A nanobody against a DUF3297 family protein

A phenylalanine sits on a helix of the target, a DUF3297 family protein from Burkholderiales, with nonpolar strand and loop residues nearby and acidic side chains around them. The binder is a nanobody of 124 residues. All structures and binding outcomes here are predictions drawn from modelled complexes, not measurements.

Target sequence: MNGTTQLPPLPDRLSIDPRSPHHVAAVFEHDVGIRLNDKERQDVEEYCISEGWIKVPAGKTLDRKGHPLLIKLKGKVEAFYR

Starting nanobody: QVQLQESGGGLVQAGESLRLSCAASGGTSILRVMGWFRQAPGKEREFVASIRVLSDTTYAMDFVKGRFTISRDNSKNTLYLQMNSLKPEDTAVYYCAAAEGFASIYDESGFKYWGQGTQVTVSS

Co-folded model of the target and the binder:
């Protein structure tokens, strides 16, 4: 086993939802951290760095299909491997 | 508030099997990762296995070498750890844990919700 792990590049936009076109399964083999305005968020469902937003649950509110309602928060977005 | 409750621990002899369960309740729709950690006496708590809720992709540490299998039932509110071929070194308190979003699949600092733990003791 080589002692160096090659990490896939973190994309500009990434979704935890496997049905999203922005889902990159290889990234989710690793621990990924997300900051909004230099403060880490633990509840991120999707991010876009170039457009400057994250999507997070709006509390425990559900939509008509029983999925968490997501809201977009704007700001400086940073993604990193832990 | 999300609550996690482990069950299924106990005393067994080396080579035997146990199945741990973790029932999740209270606002569970936001959970995206569920996992198992363990803490032996005098040691730091360590990651055992986890599963991503949306894809059912699983992760496990090498030290269990295919002996432990993490799974979820169809209700998606109960997490399991099937532990086969148990060894005395598997003796520990086993904790169920859960996380939202991208938080973590390995690093315990990303897991926001924790059960109280269930004791597993493996005698020689």
């Amino acid at each position: 086993m080589n002692g160096t792990t090659q990490l896939p590049p973190l994309p500009d936009r990434l979704s935890i939802d496997p049905r999203s076109p922005h889902h990159v399964a290889a990234v989710f083999e690793h621990d990924v951290g997300i900051r909004l305005n230099d403060k880490e968020r633990q509840d991120v469902e999707e991010y876009c760095i170039s457009e400057g937003w994250i999507k997070v649950p709006a509390g425990k509110t559900l939509d008509r299909k029983g999925h968490p309602l997501l809201i977009k928060l704007k700001g400086k977005v940073e993604a990193f491997y832990r | 508030q999300v609550q996690l409750q482990e069950s299924g621990g106990g005393l067994v002899q080396a080579g035997e099997s146990l199945r741990l369960s973790c029932a999740a309740s209270g606002g569970t729709s936001i959970l995206r990762v569920m996992g198992w950690f363990r803490q032996a006496p005098g040691k730091e708590r360590e990651f055992v296995a986890s599963i991503r809720v949306l894809s059912d992709t699983t992760y496990a540490m090498d030290f269990v070498k295919g002996r432990f299998t993490i799974s979820r039932d169809n209700s998606k509110n109960t997490l399991y750890l099937q532990m086969n071929s148990l060894k005395p070194e598997d003796t520990a308190v086993y904790y169920c844990a859960a996380a939202e979003g991208f938080a973590s699949i390995y690093d315990e600092s990303g897991f926001k919700y924790w059960g109280q733990g269930t004791q597993v003791t493996v005698s020689s």

Numbering is sequential along each chain and follows no antibody scheme. The phenylalanine is the target's Phe28. Substitutions are always in the binder, and the residues they touch belong to the target. Each mutant is compared with the parent sequence, the best design so far.

G110S adds a side chain to the binder's Gly110, a CDR3 residue that grazes Gln42. Incorporating it is predicted to reduce affinity sharply. The serine brushes Arg82 and the pose shifts: the binder's Tyr59 leaves Glu29, its Ile105 leaves His30, and its Ala103 loses a backbone hydrogen bond to Arg82. The cost probably lies in that shift more than in serine itself.

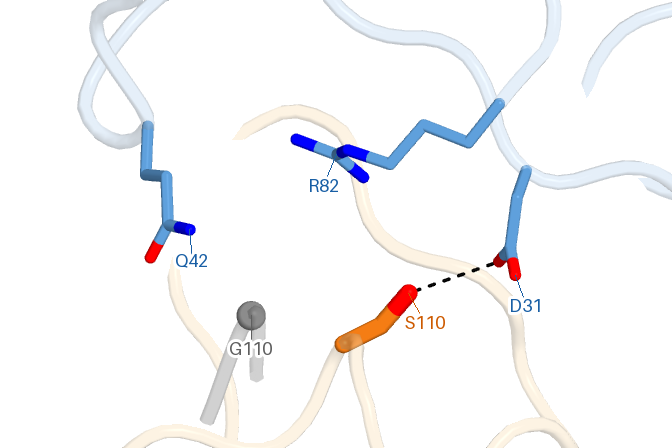
G110S near the target's Asp31, Gln42 and Arg82, with the old residue in gray, the new side chain in orange and target residues in blue. These views use one predicted model apiece and draw its polar contacts as dashes; the text follows the consensus of the predictions, so the two can differ.

E100D+F102P alters two CDR3 residues. Glu100 lies against the like-charged Asp43. Phe102 nestles among Leu14, Ile16, Phe28, Ile34, Val44 and Tyr47, and forms a backbone hydrogen bond with Val44. The pair is expected to weaken the complex greatly, and no reliable pose emerges. Proline lacks both an aromatic ring and a backbone NH, making it a plausible culprit, though the shorter acid may contribute.

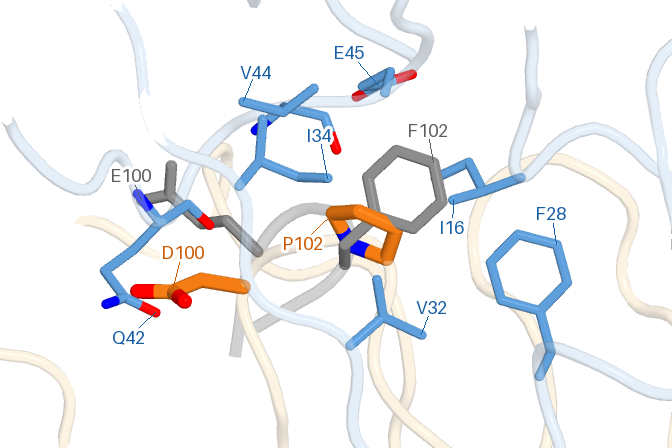
E100D+F102P with the target's Ile16, Phe28, Ile34, Gln42 and Val44.

F102M changes only the ring in that nonpolar pocket. This mutant is predicted to bind far less tightly than the parent sequence, and the model cannot place it with confidence. Methionine is hydrophobic but flexible and narrow, which suggests that the pocket needs a broad, flat shape as well.

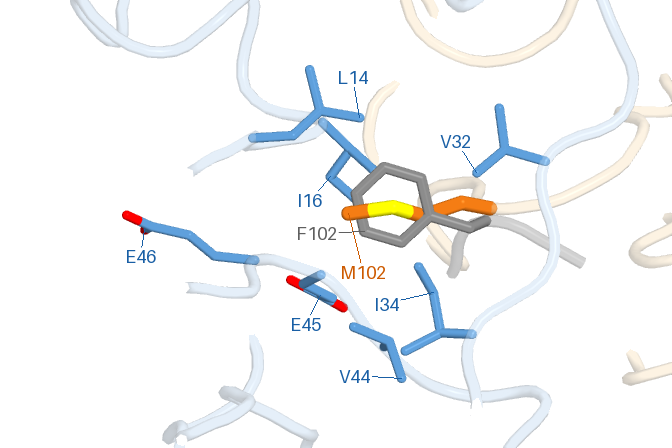
F102M among the target's Leu14, Ile16, Val32, Ile34 and Val44.

R52E reverses the charge of Arg52 in CDR2, which rests on Phe28 and hydrogen-bonds to its backbone. The mutant complex is predicted to be much weaker, with no dependable pose. Glutamate cannot donate a hydrogen bond to a backbone carbonyl, and it brings negative charge to an already acidic surface.

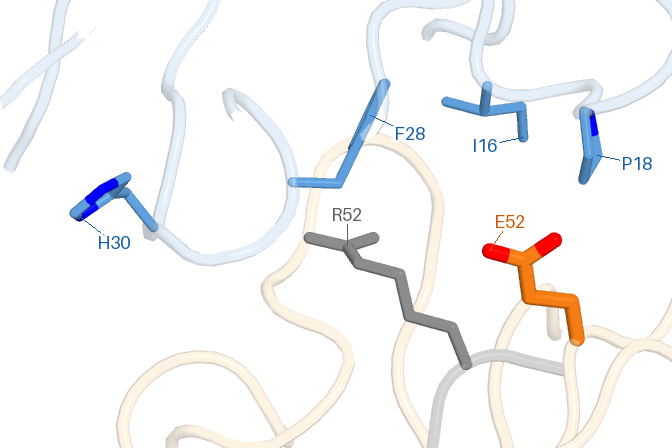
R52E beside the target's Ile16, Pro18, Phe28 and His30.

Consider L54I, at a CDR2 leucine that lies against Ile16 and Pro18. It is predicted to worsen binding severely. The nanobody adopts a different pose, with the isoleucine on Gln42. Branching next to the backbone may fit the original site poorly, though the contacts do not explain so large a response.

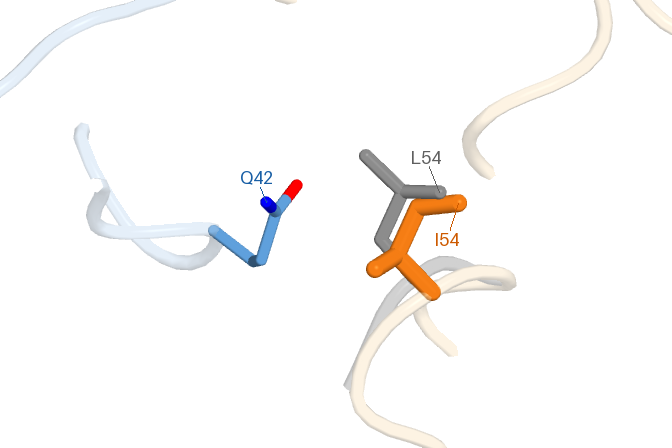
L54I and the target's Gln42, with the old binder laid onto the new pose.

I105V+Y106R changes neighbors in CDR3. Ile105 touches Glu29 and His30, Tyr106 hydrogen-bonds to the Glu29 backbone and leans on Asp31, and both bond to Asp31 through their own backbones. Incorporating the pair is predicted to boost affinity, and this mutant becomes the parent sequence. Val105 keeps its backbone bond, while Arg106 only skims Glu29 and Asp31. Sparser contacts do not explain a gain. Positive charge near these acids may help, but neither substitution is tested separately.

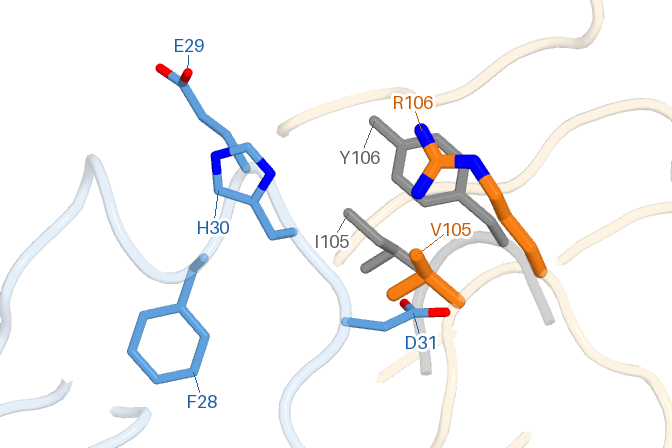
I105V+Y106R along the target's Phe28, Glu29, His30 and Asp31.

R52I+S104N replaces Arg52, now bonded to the backbones of both Phe28 and His30, and CDR3's Ser104, which hydrogen-bonds to Asp31 and touches Arg82. These substitutions are expected to weaken the complex greatly. The pose is too uncertain to read. Isoleucine cannot make the arginine's hydrogen bonds, and asparagine may crowd the serine's site, so either could be responsible.

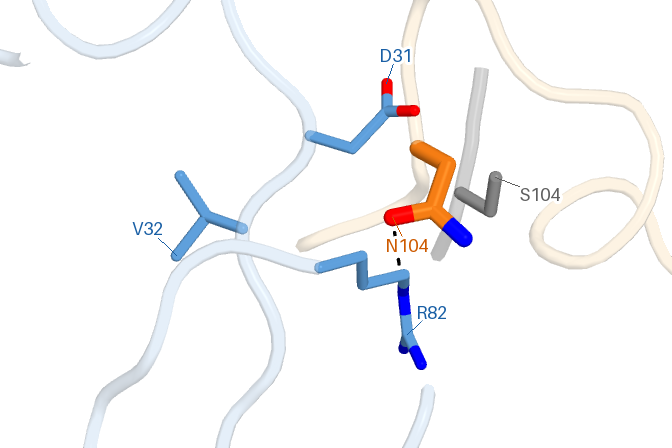
S104N near the target's Asp31, Val32 and Arg82.

E100A removes the binder acid that lies against Asp43. Taken alone, it is predicted to leave binding far weaker than in the parent sequence. Alanine scarcely reaches Gln42 or Asp43. Relieving a like-charge pairing might seem helpful, but the glutamate's packing, or its support of the loop, apparently matters more.

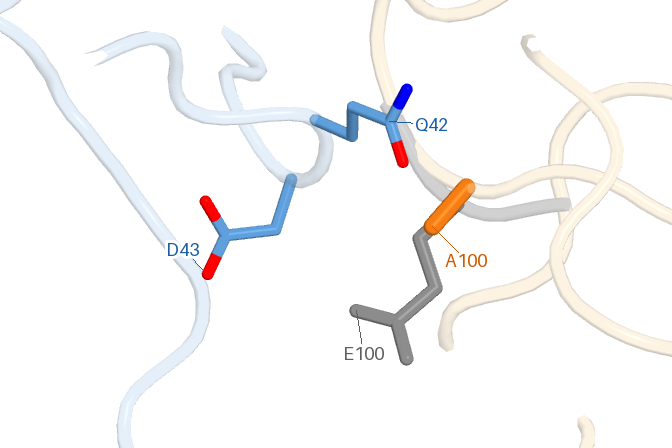
E100A beside the target's Gln42 and Asp43.

I30D+L54M changes CDR1's Ile30, which rests on Pro57 and Pro68, and Leu54, on Ile16 and Pro18. The resulting complex is predicted to be weaker. The aspartate retains only Pro57, while methionine keeps the leucine's partners and adds Asp17. The binder's Arg106 and Asp107 also gain backbone bonds to Asp31. Placing a charge on a proline patch could outweigh these additions, although the methionine may share the blame.

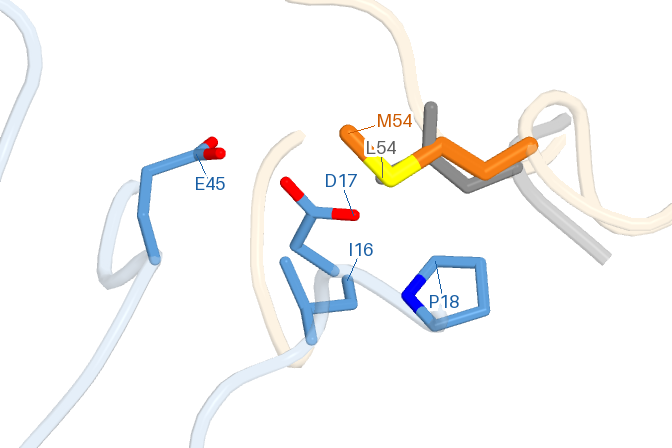
L54M with the target's Ile16, Asp17, Pro18 and Glu45.

Consider S55T+S109E, at serines in CDR2 and CDR3 that lightly touch Pro18 and Gln42, respectively. The pair is predicted to leave binding about where it was, and is not kept. Threonine settles against Pro18, glutamate stays marginal, and the binder's Asp107 comes close to the like-charged Asp31. The effects may be small, or they may cancel.

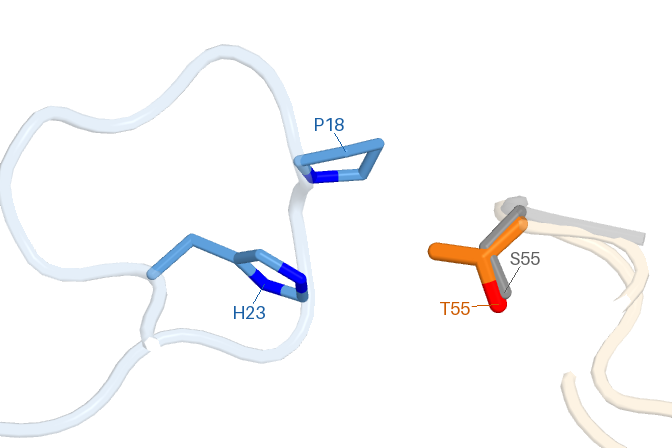
S55T near the target's Pro18 and His23.

S55D+F102Y puts an acid in place of the serine at the edge of Pro18 and adds a hydroxyl to the ring in the pocket. Incorporating both is predicted to reduce affinity. Asp55 meets Pro18, and Tyr102 keeps most pocket contacts while hydrogen-bonding to the backbones of Leu14 and Ser15. The binder's Arg106 and Asp107 again gain backbone bonds to Asp31. Stripping water from the acid or the hydroxyl may cost more than the new bonds repay.

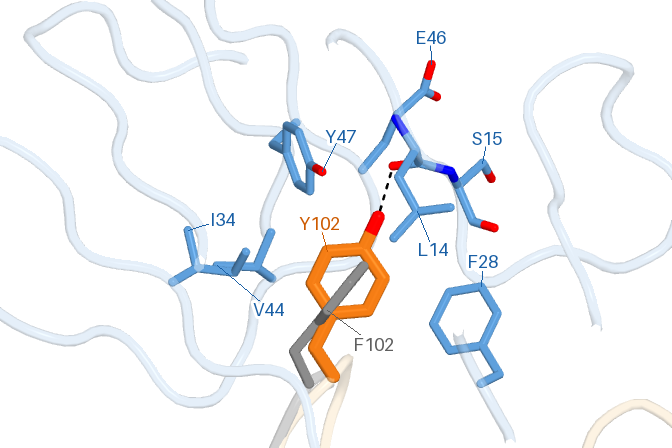
F102Y among the target's Leu14, Ser15, Phe28, Ile34, Val44 and Tyr47.

G110S now enters the parent sequence carrying I105V+Y106R, where the glycine still grazes Gln42. It is expected to leave the complex essentially unchanged, and is not retained. Serine makes only glancing contact with Gln42 and Arg82. Its earlier penalty therefore seems to depend on the rest of the loop.

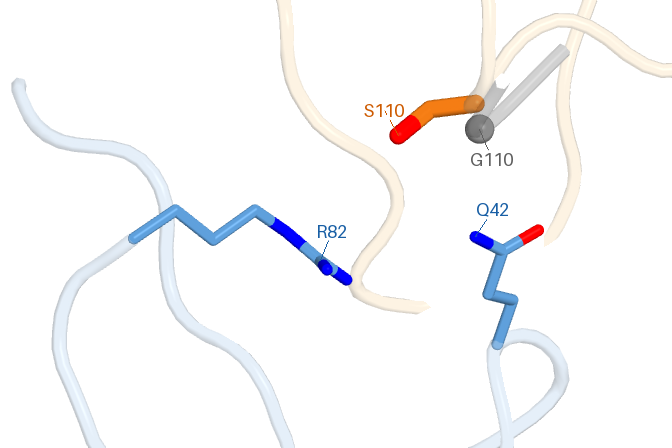
G110S beside the target's Gln42 and Arg82.

G101S affects the CDR3 glycine just before the binder's Phe102, in light contact with Ile16 and the stretch from Gln42 to Glu45. This mutant is expected to bind far less tightly than the parent sequence. Serine brushes only Ile16 and Gln42, and the binder's Ile30 loses Pro68. Glycine probably allows a close approach or a backbone bend that a side chain obstructs.

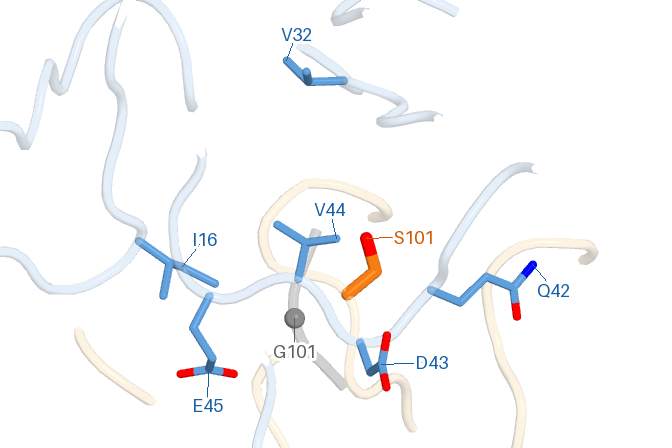
G101S with the target's Ile16, Gln42, Asp43, Val44 and Glu45.

R52P+S104T replaces the arginine bonded to Phe28 and His30 and the serine bonded to Asp31. The modelled complex is much weaker than that of the parent sequence, and its pose is unreliable. Threonine keeps a hydroxyl, whereas proline forfeits the arginine's bonds and constrains CDR2. Proline is the likelier cause, but the two are not separated.

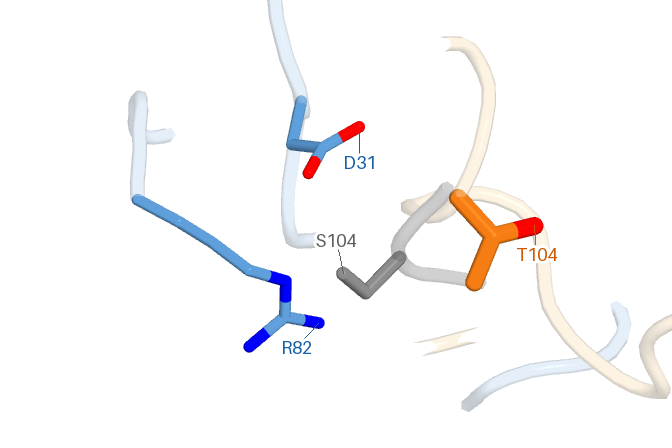
S104T near the target's Asp31 and Arg82.

Consider S29W, which enlarges a CDR1 serine resting on Pro68. Predicted binding stays about the same, and the substitution is not kept. Tryptophan spreads over Lys60, Leu62 and Pro68, but the binder's Ile30 loses Pro57. One contact may simply be traded for another.

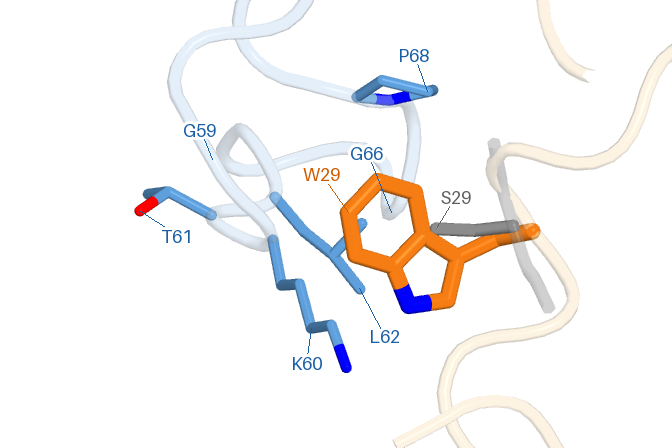
S29W by the target's Lys60, Leu62 and Pro68.

R52Y+A103S exchanges the arginine on Phe28 and His30 together with CDR3's Ala103, which just reaches Gln42. Incorporating the pair is predicted to reduce affinity. Tyr52 hydrogen-bonds to the Ile16 backbone instead, and Ser103 lies loosely by Asp31, Val32 and Arg82. The loss is milder than in the other mutants lacking Arg52, perhaps because tyrosine is large and can still donate a hydrogen bond.

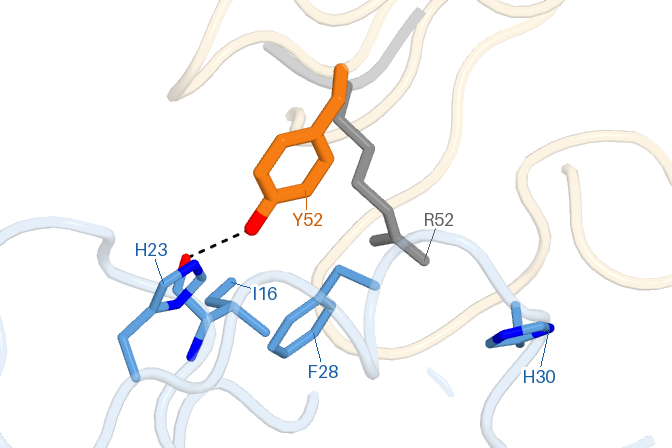
R52Y with the target's Ile16, His23, Phe28 and His30.

R32L+S104P changes CDR1's Arg32, which touches Ile16 and forms a salt bridge with Glu45, and Ser104, the partner of Asp31. The pair is expected to weaken the complex greatly. Leucine lies against Ile16 and Glu45 without pairing charges, and proline keeps only Arg82. Losing either polar link could account for the decline, as could stiffening CDR3.

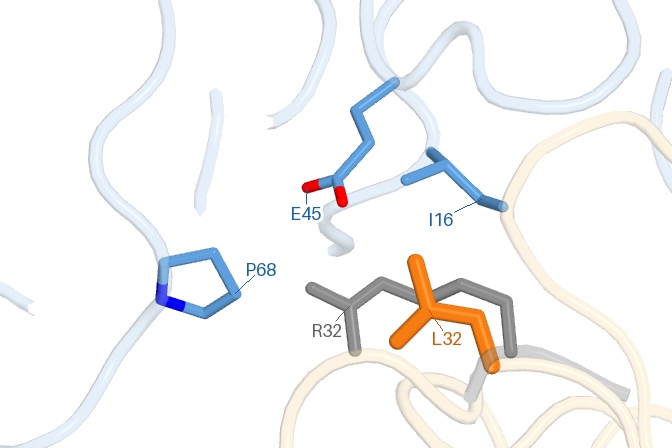
R32L near the target's Ile16, Glu45 and Pro68.

S55I makes the serine at the edge of Pro18 larger and nonpolar. This mutant is predicted to bind more tightly than the parent sequence, and it is kept. Isoleucine covers Pro18, His23 and Phe28. Elsewhere in the binder, Ala103 gains Ile34, Ile30 trades Pro57 for Lys60, Arg32 moves from Ile16 toward Glu45, and Ser104 loses its bond to Asp31. The gain likely comes from covering ring surfaces that threonine and aspartate, which reach only Pro18, leave open.

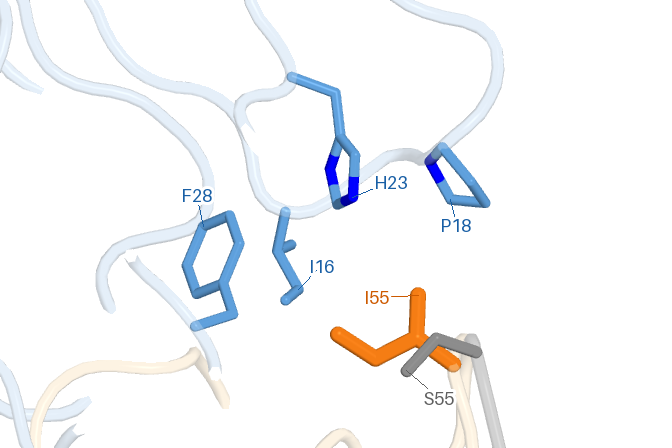
S55I with the target's Ile16, Pro18, His23 and Phe28.

The best design overall is S55I+I105V+Y106R. Its interface is modelled with confidence, and it is predicted to bind far better than the starting nanobody.

Final nanobody: QVQLQESGGGLVQAGESLRLSCAASGGTSILRVMGWFRQAPGKEREFVASIRVLIDTTYAMDFVKGRFTISRDNSKNTLYLQMNSLKPEDTAVYYCAAAEGFASVRDESGFKYWGQGTQVTVSS

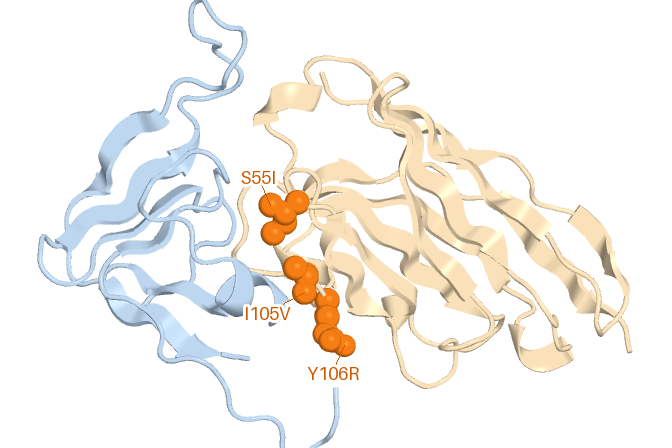
The whole final complex, with the target in pale blue, the binder in pale orange and side chains that differ from the start as orange spheres.

The predictions favor a binder that surrounds the target's Phe28. Binder position 102 calls for phenylalanine in the nonpolar pocket, preceded by Gly101 and Glu100. CDR2 does best with Arg52 bonding to the backbones of Phe28 and His30, Leu54 on Ile16 and Pro18, and a sizable hydrophobic side chain such as isoleucine at 55. On the acidic rim, the models favor the binder's Arg32 opposite Glu45 and its Val105 and Arg106 together near Asp31. Ile30 and Ser104 are best retained, although each is changed only alongside another substitution. Binder positions 29 and 109 appear tolerant, and 110 is tolerant in only one of the two loops tested. The predictions disfavor replacing the pocket ring, giving up Arg52, adding a side chain at 101 or trimming Glu100 to alanine, and they give no support to new acids against the target's nonpolar patches.